User: The target is the S23 ribosomal protein from Bacteroidota, possibly one domain of it.

Target sequence: MQNYKDLIVWQKSHLLILDIYRIARKFPKEEQYILTSQLKRACLSVVLNIVEGCGKYTDADTANFFQTSLGSIQETEYCLLLSKELEYINTEEYTQLEKSTGAIKGMLIALIKRIRDRSN

Starting nanobody, numbered sequentially: QVQLQESGGGLVQAGGSLRLSCAASGRTFGLAAMGWFRQAPGKEREFVATVNLFTDSIVYADFVKGRFTLSRDNAKNMVYLQMNSLKPEDTAVYYCGAALNPDEDHSSGDYDYWGQGTQVTVSS

Folding the sequences together gives this model.
Amino acid sequence: MQNYKDLIVWQKSHLLILDIYRIARKFPKEEQYILTSQLKRACLSVVLNIVEGCGKYTDADTANFFQTSLGSIQETEYCLLLSKELEYINTEEYTQLEKSTGAIKGMLIALIKRIRDRSN
Amino acid sequence: QVQLQESGGGLVQAGGSLRLSCAASGRTFGLAAMGWFRQAPGKEREFVATVNLFTDSIVYADFVKGRFTLSRDNAKNMVYLQMNSLKPEDTAVYYCGAALNPDEDHSSGDYDYWGQGTQVTVSS
Repeated sequence: MQNYKDLIVWQKSHLLILDIYRIARKFPKEEQYILTSQLKRACLSVVLNIVEGCGKYTDADTANFFQTSLGSIQETEYCLLLSKELEYINTEEYTQLEKSTGAIKGMLIALIKRIRDRSN
Repeated sequence: QVQLQESGGGLVQAGGSLRLSCAASGRTFGLAAMGWFRQAPGKEREFVATVNLFTDSIVYADFVKGRFTLSRDNAKNMVYLQMNSLKPEDTAVYYCGAALNPDEDHSSGDYDYWGQGTQVTVSS
């Protein structure tokens, strides 16, 4: 098993969640149970699936949870794009968040490939 | 737990070449960097060359001046250091290091795992 706090992908994802929760405070109230909820759920799922994957005994299980996290980071990316298109976040905020989600996505792809290529 | 095993050291004449290898085994998927450091007698361990395992970006210490080339084989979890135009001042024990979350300053203190080292001796 891997201590999830040792992974750079966990650290980057944790910081992303903090940023998303901060910017979501200014979203319109009518989004509270729609876009705001979806964005928060998606970004939280990124980290929780990394944490759960680190706790697994087999590489196959670890890779499967990292795969779910990858899906969640893509959902997060779309929610952020929509938030920018609806003008809930400005271009500067979006550019920084897009860079962060891109880095996390790339790390997850690499981690999944490394784990599955080992063949255990 | 990650284990690192170096090989390829030895005695070589000035101007000669050596190729060092480092094999990583164990739970390696979380590693963010690997690289080479060296330590001469009475000196602190110093950075030689490192690779970012997520971006493939490679950084060399200034003293390398194009003489050393770091490469890797992802399929075999191997990192190599090709050392050309060797000088007597390159004489040192060369260590392979691996890090889970390294800082950008390339400090040996940021590396979590180390091999036992391989001796490189360059005679004049």

All structures and outcomes here come from computational prediction, not measurement.

Do the nanobody swaps Leu53→Glu, Phe54→Trp, Leu100→Val and Asn101→Arg together reduce binding?

Model: Yes, predicted binding falls sharply. In the starting design, CDR2's Phe54 rests on target Ile8, Met107, Ala110, Leu111 and Arg114, and Leu53's backbone hydrogen-bonds to that arginine. In CDR3, Leu100 touches target Asp6, while Asn101 meets target Ile8 and Gln11. The variant has no reliable placement, so its contacts are unknown and no single swap can be blamed. The starting design remains the baseline.

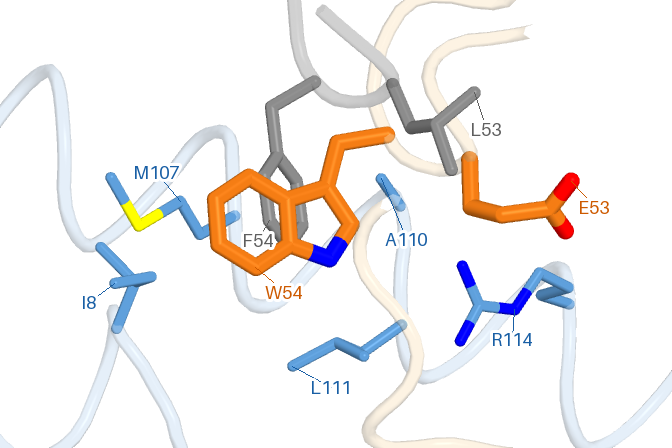
Phe54→Trp and Leu53→Glu near target Ile8, Met107, Leu111 and Arg114, with old side chains gray, new ones orange and target residues blue. The close-ups each come from a single predicted structure, whose polar contacts are dashed; the text goes by what most predictions agree on, which may be fewer bonds.

User: Would you expect Arg27→Ser, Phe29→Val, Leu31→Thr and Asn101→Tyr to help engage the target?

Model: No, they should greatly hinder engagement. In the baseline's CDR1, Arg27 touches target Met1, Phe29 lies against target Gln2, Phe66 and Ile115, and the backbones of Phe29 and Leu31 bond to target Arg114. Valine may be too small to replace the ring, but with several changes and no convincing pose, that is conjecture.

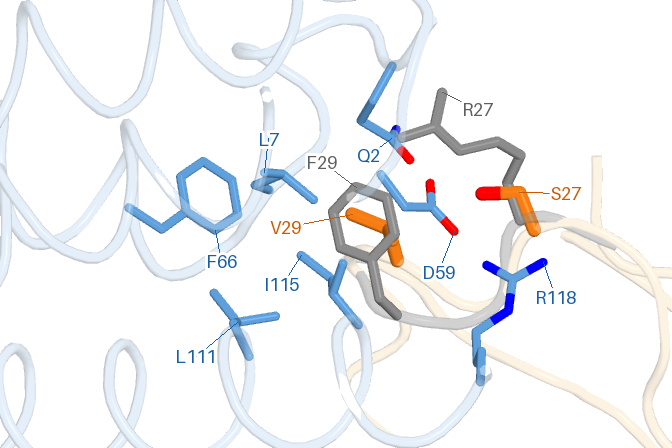
Phe29→Val and Arg27→Ser, overlaid on the baseline pose near target Gln2, Phe66 and Ile115.

User: Assess whether Gly30→Phe with Asn101→Gln is likely to gain or lose affinity.

Model: It is likely to gain, and becomes the baseline. Gly30 only grazed the target, whereas Phe30 packs against target Gln2, Leu7 and Phe66. Neighboring Phe29 trades target Gln2 and Phe66 for Asp59 and Arg114. Gln101, longer than asparagine, hydrogen-bonds to the target backbone at Lys5, Asp6 and Leu7. Both the added ring and the extra reach could contribute.

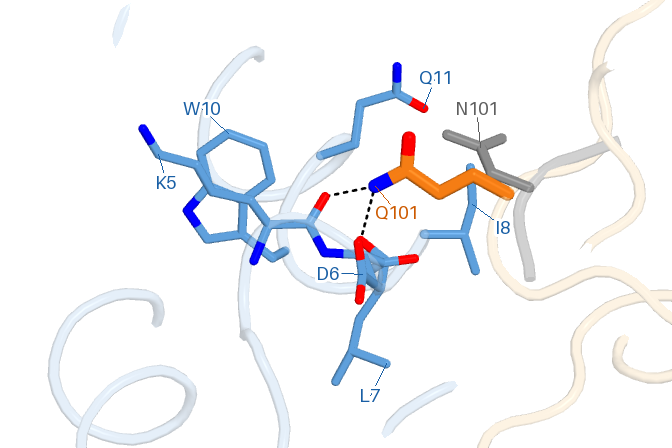
Asn101→Gln beside target Lys5, Asp6, Leu7, Ile8 and Gln11.

User: Do Met34→Val, Phe54→Tyr, Pro102→Phe and Ser108→Ala reduce binding?

Model: No, predicted binding increases, making this the baseline. Pro102 had no steady contact, but Phe102 covers target Ile8 and Met107, a greasy surface suited to a ring. Tyr54 keeps target Met107 and Leu111 from Phe54's broader footprint. Positions 34 and 108 lack steady contacts before and after.

The pose also shifts. Arg27 exchanges a salt bridge with target Asp59 for a bond to target Lys56's backbone, Thr28's backbone bonds to target Arg114, and Phe29 leaves target Asp59 and Arg114 packing for Cys54. Phe102 is a plausible contributor, though its effect isn't isolated.

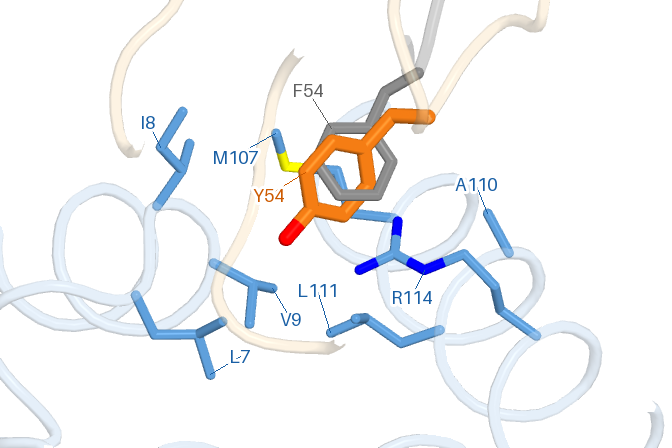
Phe54→Tyr near target Ile8, Met107, Ala110, Leu111 and Arg114.

User: Would you expect Ala33→Tyr to help?

Model: Yes, it should help, and it joins the baseline. Neither side chain at this CDR1 position steadily touches the target. Elsewhere, Gln101 gains a hydrogen bond to target Asp6's backbone, while Thr28 loses its backbone bond to target Arg114. Tyrosine might support the loops indirectly, but the contacts don't establish a cause.

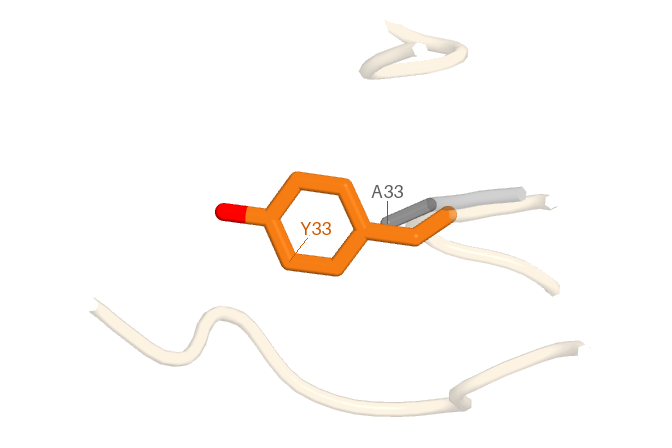
Ala33→Tyr, with no target residue close enough to draw.

User: Is Leu100→Ile with Tyr113→Ser likely to gain or lose affinity?

Model: It is likely to lose a great deal. Ile100 still touches target Asp6, as leucine did. However, CDR3's Tyr113 hydrogen-bonded to target Gln2, and the much shorter serine makes no steady contact. Gln101 also loses its bond to target Gln11. Removing tyrosine looks the likelier cause, although isoleucine's branching could disturb the loop too.

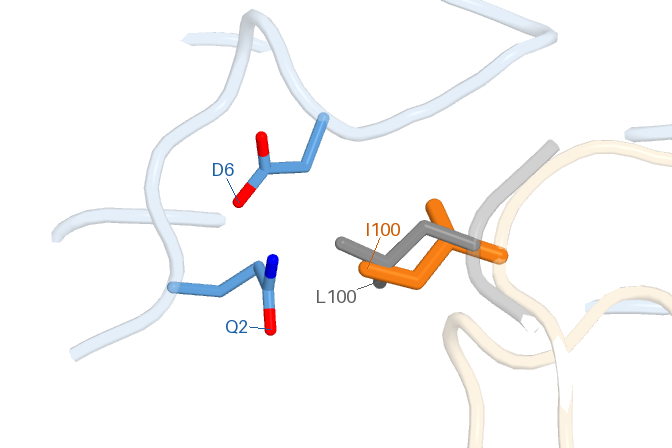
Leu100→Ile beside target Gln2 and Asp6.

User: Do Phe30→Leu and Tyr54→Phe reduce binding?

Model: Yes, the predicted reduction is large, with no dependable pose. Baseline Phe30 spreads across target Gln2, Asn3, Asp6, Leu7 and Cys54, which leucine may cover less well. Tyr54, against target Met107 and Leu111, loses only its hydroxyl. Earlier baselines docked with Phe54, so suspicion leans toward position 30, though the pose has since shifted.

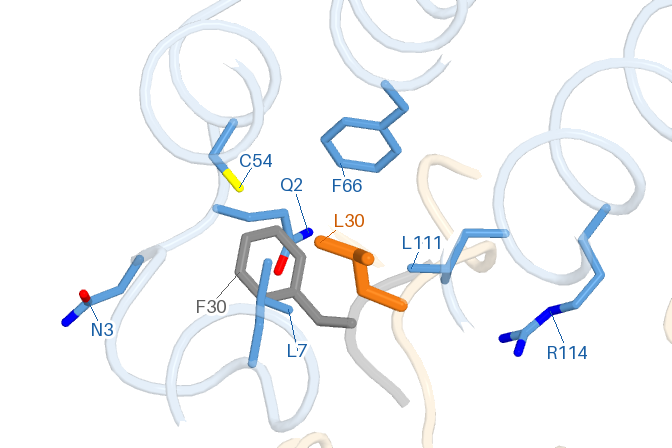
Phe30→Leu near target Gln2, Asn3, Leu7 and Cys54.

User: Would you expect Arg27→Ala and Leu53→Glu to help?

Model: No, they should strongly hinder engagement, and no trustworthy complex emerges. Arg27 reaches the target backbone at Cys54 and Lys56 with hydrogen bonds that alanine's side chain cannot make. Leu53 lies along target Arg114. Glutamate might seem a natural partner for arginine, but it sacrifices a nonpolar contact. Either swap could be responsible.

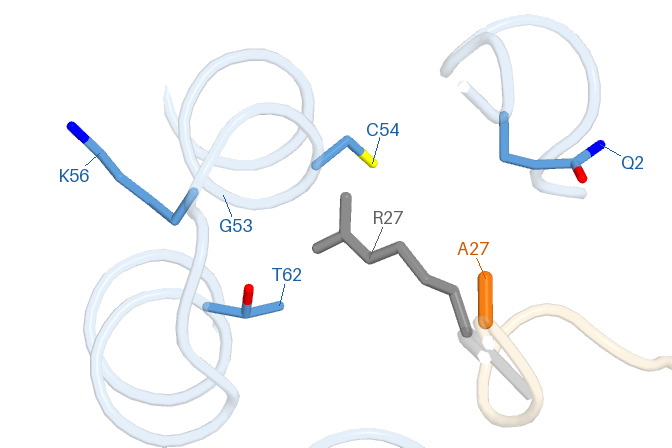
Arg27→Ala, overlaid on the baseline pose near target Gly53, Cys54 and Lys56.

User: Assess the likely effect of Phe29→Pro on affinity.

Model: A large loss is likely. Phe29 nestles against target Cys54, Thr62, Phe66 and Ile115, and its backbone bonds to target Arg114. Proline removes the aromatic ring, lacks a backbone NH and constrains the loop. This swap alone leaves the nanobody without a credible placement, though packing and backbone effects can't be separated.

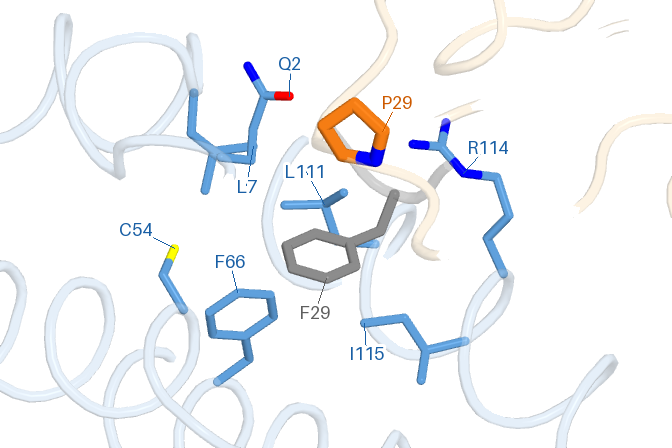
Phe29→Pro, overlaid on the baseline pose near target Cys54, Phe66, Arg114 and Ile115.

User: Do Gly26→Thr, Leu31→Met, Leu53→Phe and Tyr54→His reduce binding?

Model: Yes, severely, according to the prediction. In the baseline, Gly26 just brushes target Arg118, Leu31 and Leu53 make backbone bonds to target Arg114, and Tyr54 sits on target Met107 and Leu111. The more polar histidine may suit that patch poorly, and the other swaps could distort the loops. With the pose uncertain, the cause stays open.

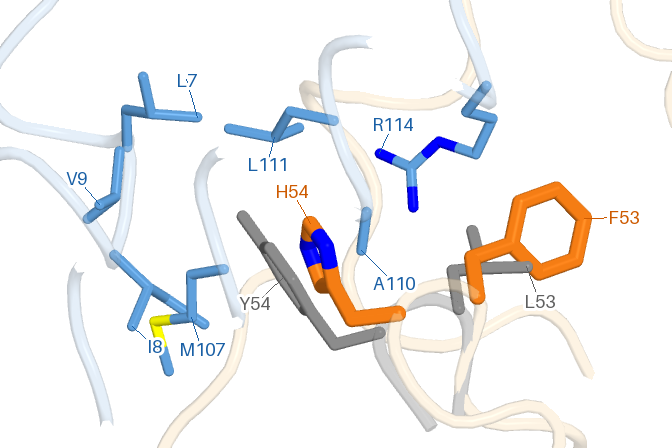
Tyr54→His and Leu53→Phe, overlaid on the baseline pose near target Met107, Leu111 and Arg114.

User: Would you expect Thr28→Val and Phe102→Met to help?

Model: No, engagement should suffer badly, and the variant finds no clear binding position. Thr28 hydrogen-bonds to target Arg118, and valine has a similar shape but no hydroxyl. Methionine stays hydrophobic but lacks the flat face Phe102 presents to target Ile8 and Met107. Either loss might matter.

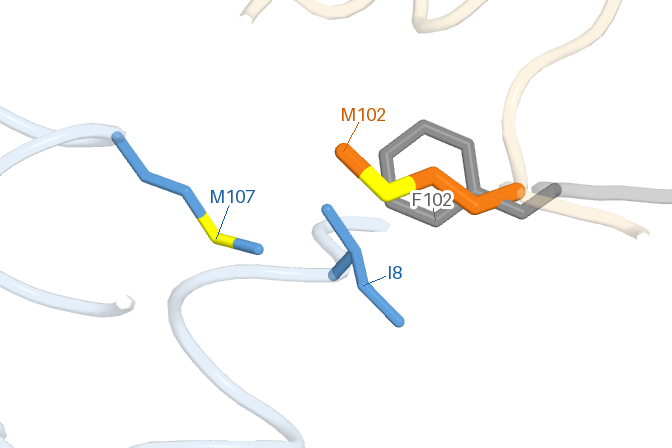
Phe102→Met beside target Ile8 and Met107.

User: Is Leu31→Tyr with Leu100→Asn likely to gain or lose affinity?

Model: It is likely to lose affinity. Tyr31 preserves the backbone bond to target Arg114, which needs no particular side chain, and Thr28 regains its own. Asn100, however, only skims target Gln2, Asp6 and Ile8, where leucine packed against Asp6. That looser fit may explain the decline, though Tyr31 isn't cleared.

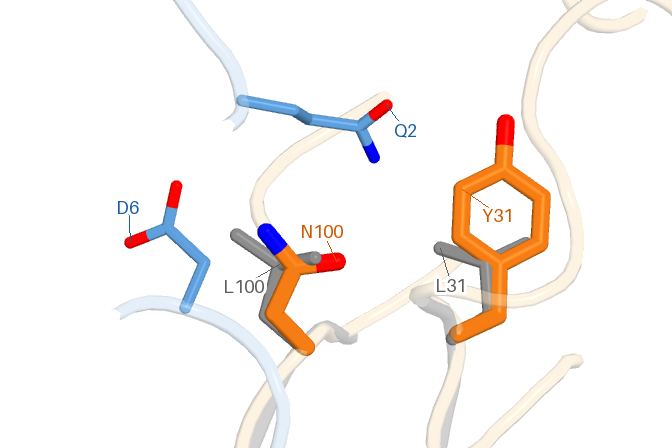
Leu100→Asn and Leu31→Tyr, with target Gln2 and Asp6.

User: Do Phe29→Trp, Phe30→Gly, Tyr54→Phe and Asp110→Asn reduce binding?

Model: Yes, predicted binding drops steeply, leaving no reliable pose. Glycine removes the ring that covered target Leu7 and its neighbors, while tryptophan may crowd Phe29's site by target Phe66 and Ile115. Position 54 again loses its hydroxyl, and Asp110 had no steady contact. Disrupting both CDR1 rings is a plausible but unproven explanation.

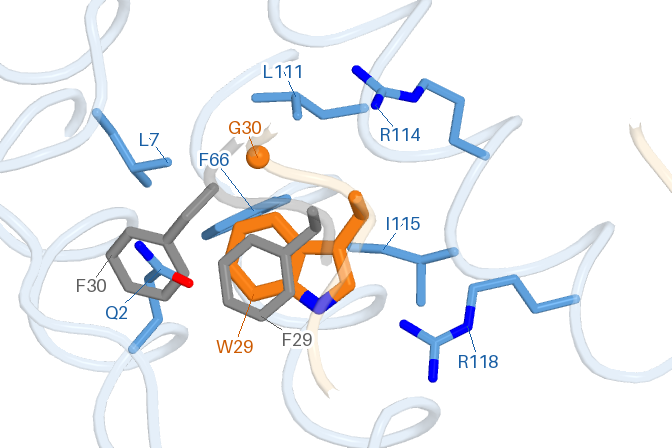
Phe29→Trp and Phe30→Gly near target Gln2, Leu7, Phe66 and Ile115.

User: Would you expect Arg27→Val and Leu100→Tyr to help?

Model: No, they should be a major hindrance. Valine cannot reproduce Arg27's bonds to the backbone of target Cys54 and Lys56, and tyrosine adds bulk where Leu100 meets target Asp6. The modelled placement is too uncertain to distinguish these effects.

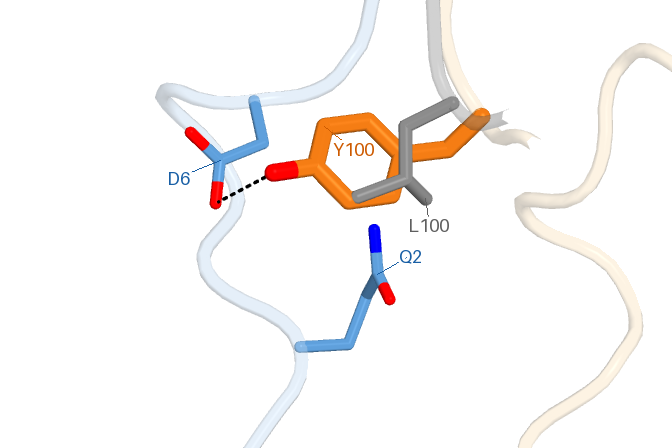
Leu100→Tyr beside target Gln2 and Asp6.

User: Assess whether Leu53→Asn is likely to gain or lose affinity.

Model: It is likely to lose heavily, with no convincing complex. Leu53 both packs against target Arg114 and bonds to it through the backbone. Asparagine is similar in size and could in principle keep that bond, so leucine's nonpolar shape probably matters. This fits the earlier setbacks involving glutamate and phenylalanine here, although those came with other swaps.

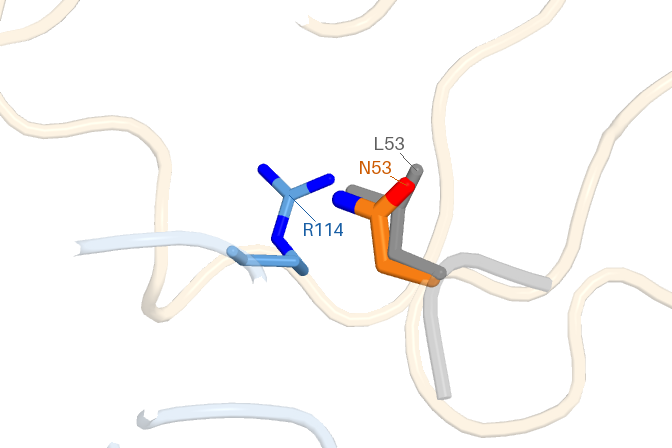
Leu53→Asn beside target Arg114.

User: Do Phe30→His, Leu100→Phe, Phe102→Ala and Tyr113→Asn reduce binding?

Model: Yes, a large reduction is predicted. His30 retains only target Gln2 and Leu7, Ala102 leaves target Ile8 and Met107, and Asn113 loses the bond to target Gln2. Arg27 and Gln101 lose their bonds to the backbone of target Cys54 and Asp6, respectively. There are gains: Phe100 adds target Gln2 to its Asp6 contact, Gln101 touches target Ile8, and Arg27 pairs with target Asp59. These apparently cannot offset the losses.

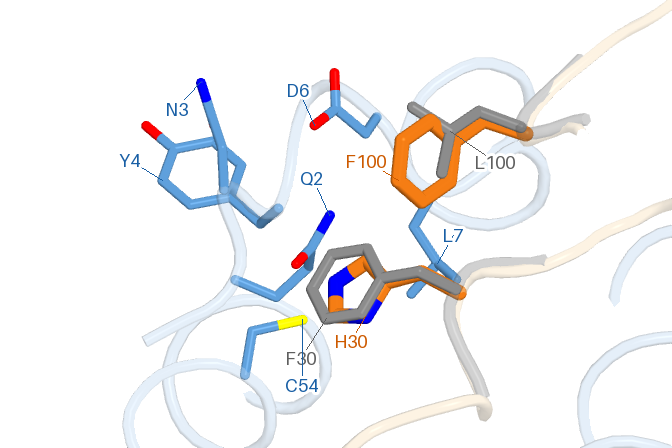
Phe30→His and Leu100→Phe near target Gln2, Asn3, Asp6, Leu7 and Cys54.

User: Would you expect Phe30→Thr to help?

Model: No, it should hinder engagement. Phenylalanine's broad contact with target Gln2, Asn3, Asp6, Leu7 and Cys54 gives way to glancing contact with target Leu7 and Arg114. This isolated swap supports the inference that position 30 benefits from a large hydrophobic ring. The baseline stays.

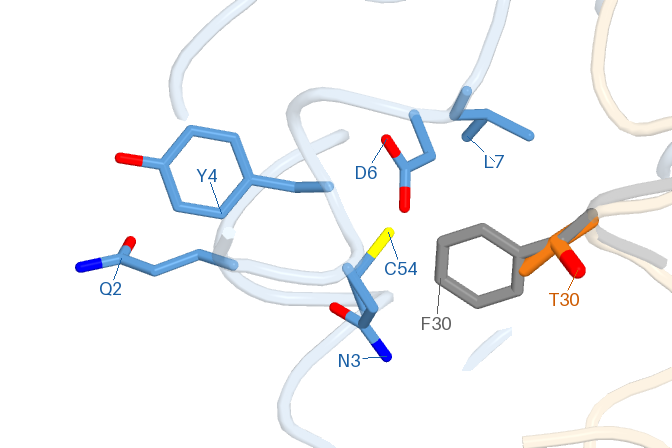
Phe30→Thr near target Gln2, Asn3, Asp6, Leu7 and Cys54.

User: Which design is best overall, and what does this target want from a binder?

Model: The best carries Gly30→Phe, Ala33→Tyr, Met34→Val, Phe54→Tyr, Asn101→Gln, Pro102→Phe and Ser108→Ala. It is predicted to bind far better than the start, with a confidently modelled interface.

Its sequence: QVQLQESGGGLVQAGGSLRLSCAASGRTFFLAYVGWFRQAPGKEREFVATVNLYTDSIVYADFVKGRFTLSRDNAKNMVYLQMNSLKPEDTAVYYCGAALQFDEDHSAGDYDYWGQGTQVTVSS

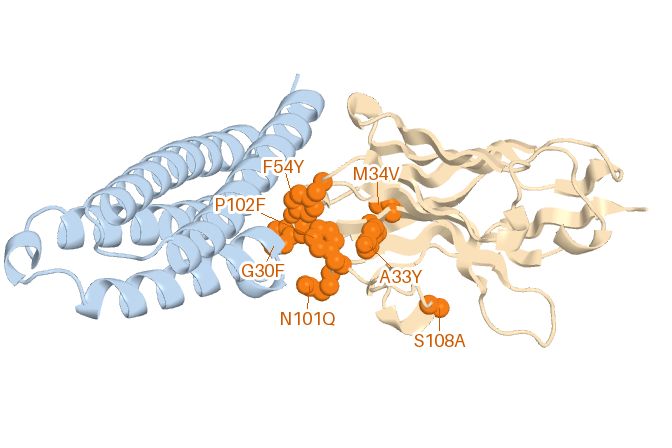
The whole final complex, with the target pale blue, the nanobody pale orange and side chains that differ from the start as orange spheres.

The predictions favor aromatic packing on the target's helices and N-terminal stretch: Phe29 against target Phe66 and Ile115, Phe30 around target Leu7, and Tyr54 and Phe102 over target Met107 and its neighbors. They also favor leucine at 53 and 100, beside target Arg114 and Asp6, and Tyr33 despite its lack of direct contact.

Polar groups with suitable reach complete the modelled interface. Arg27 bonds to the target backbone at Cys54 and Lys56, Thr28 to target Arg118, Gln101 to target Asp6's backbone and Gln11, and Tyr113 to target Gln2. Target Arg114 is a hub, engaging the backbones of nanobody residues 29, 31 and 53 as well as framework Asn74, while framework Asn77 rests on target Arg118.

The clearest swaps to avoid are proline at 29, threonine at 30 and asparagine at 53, each unfavorable alone. The predictions also discourage shortening Arg27, Phe102 or Tyr113, though that evidence comes only from combined swaps.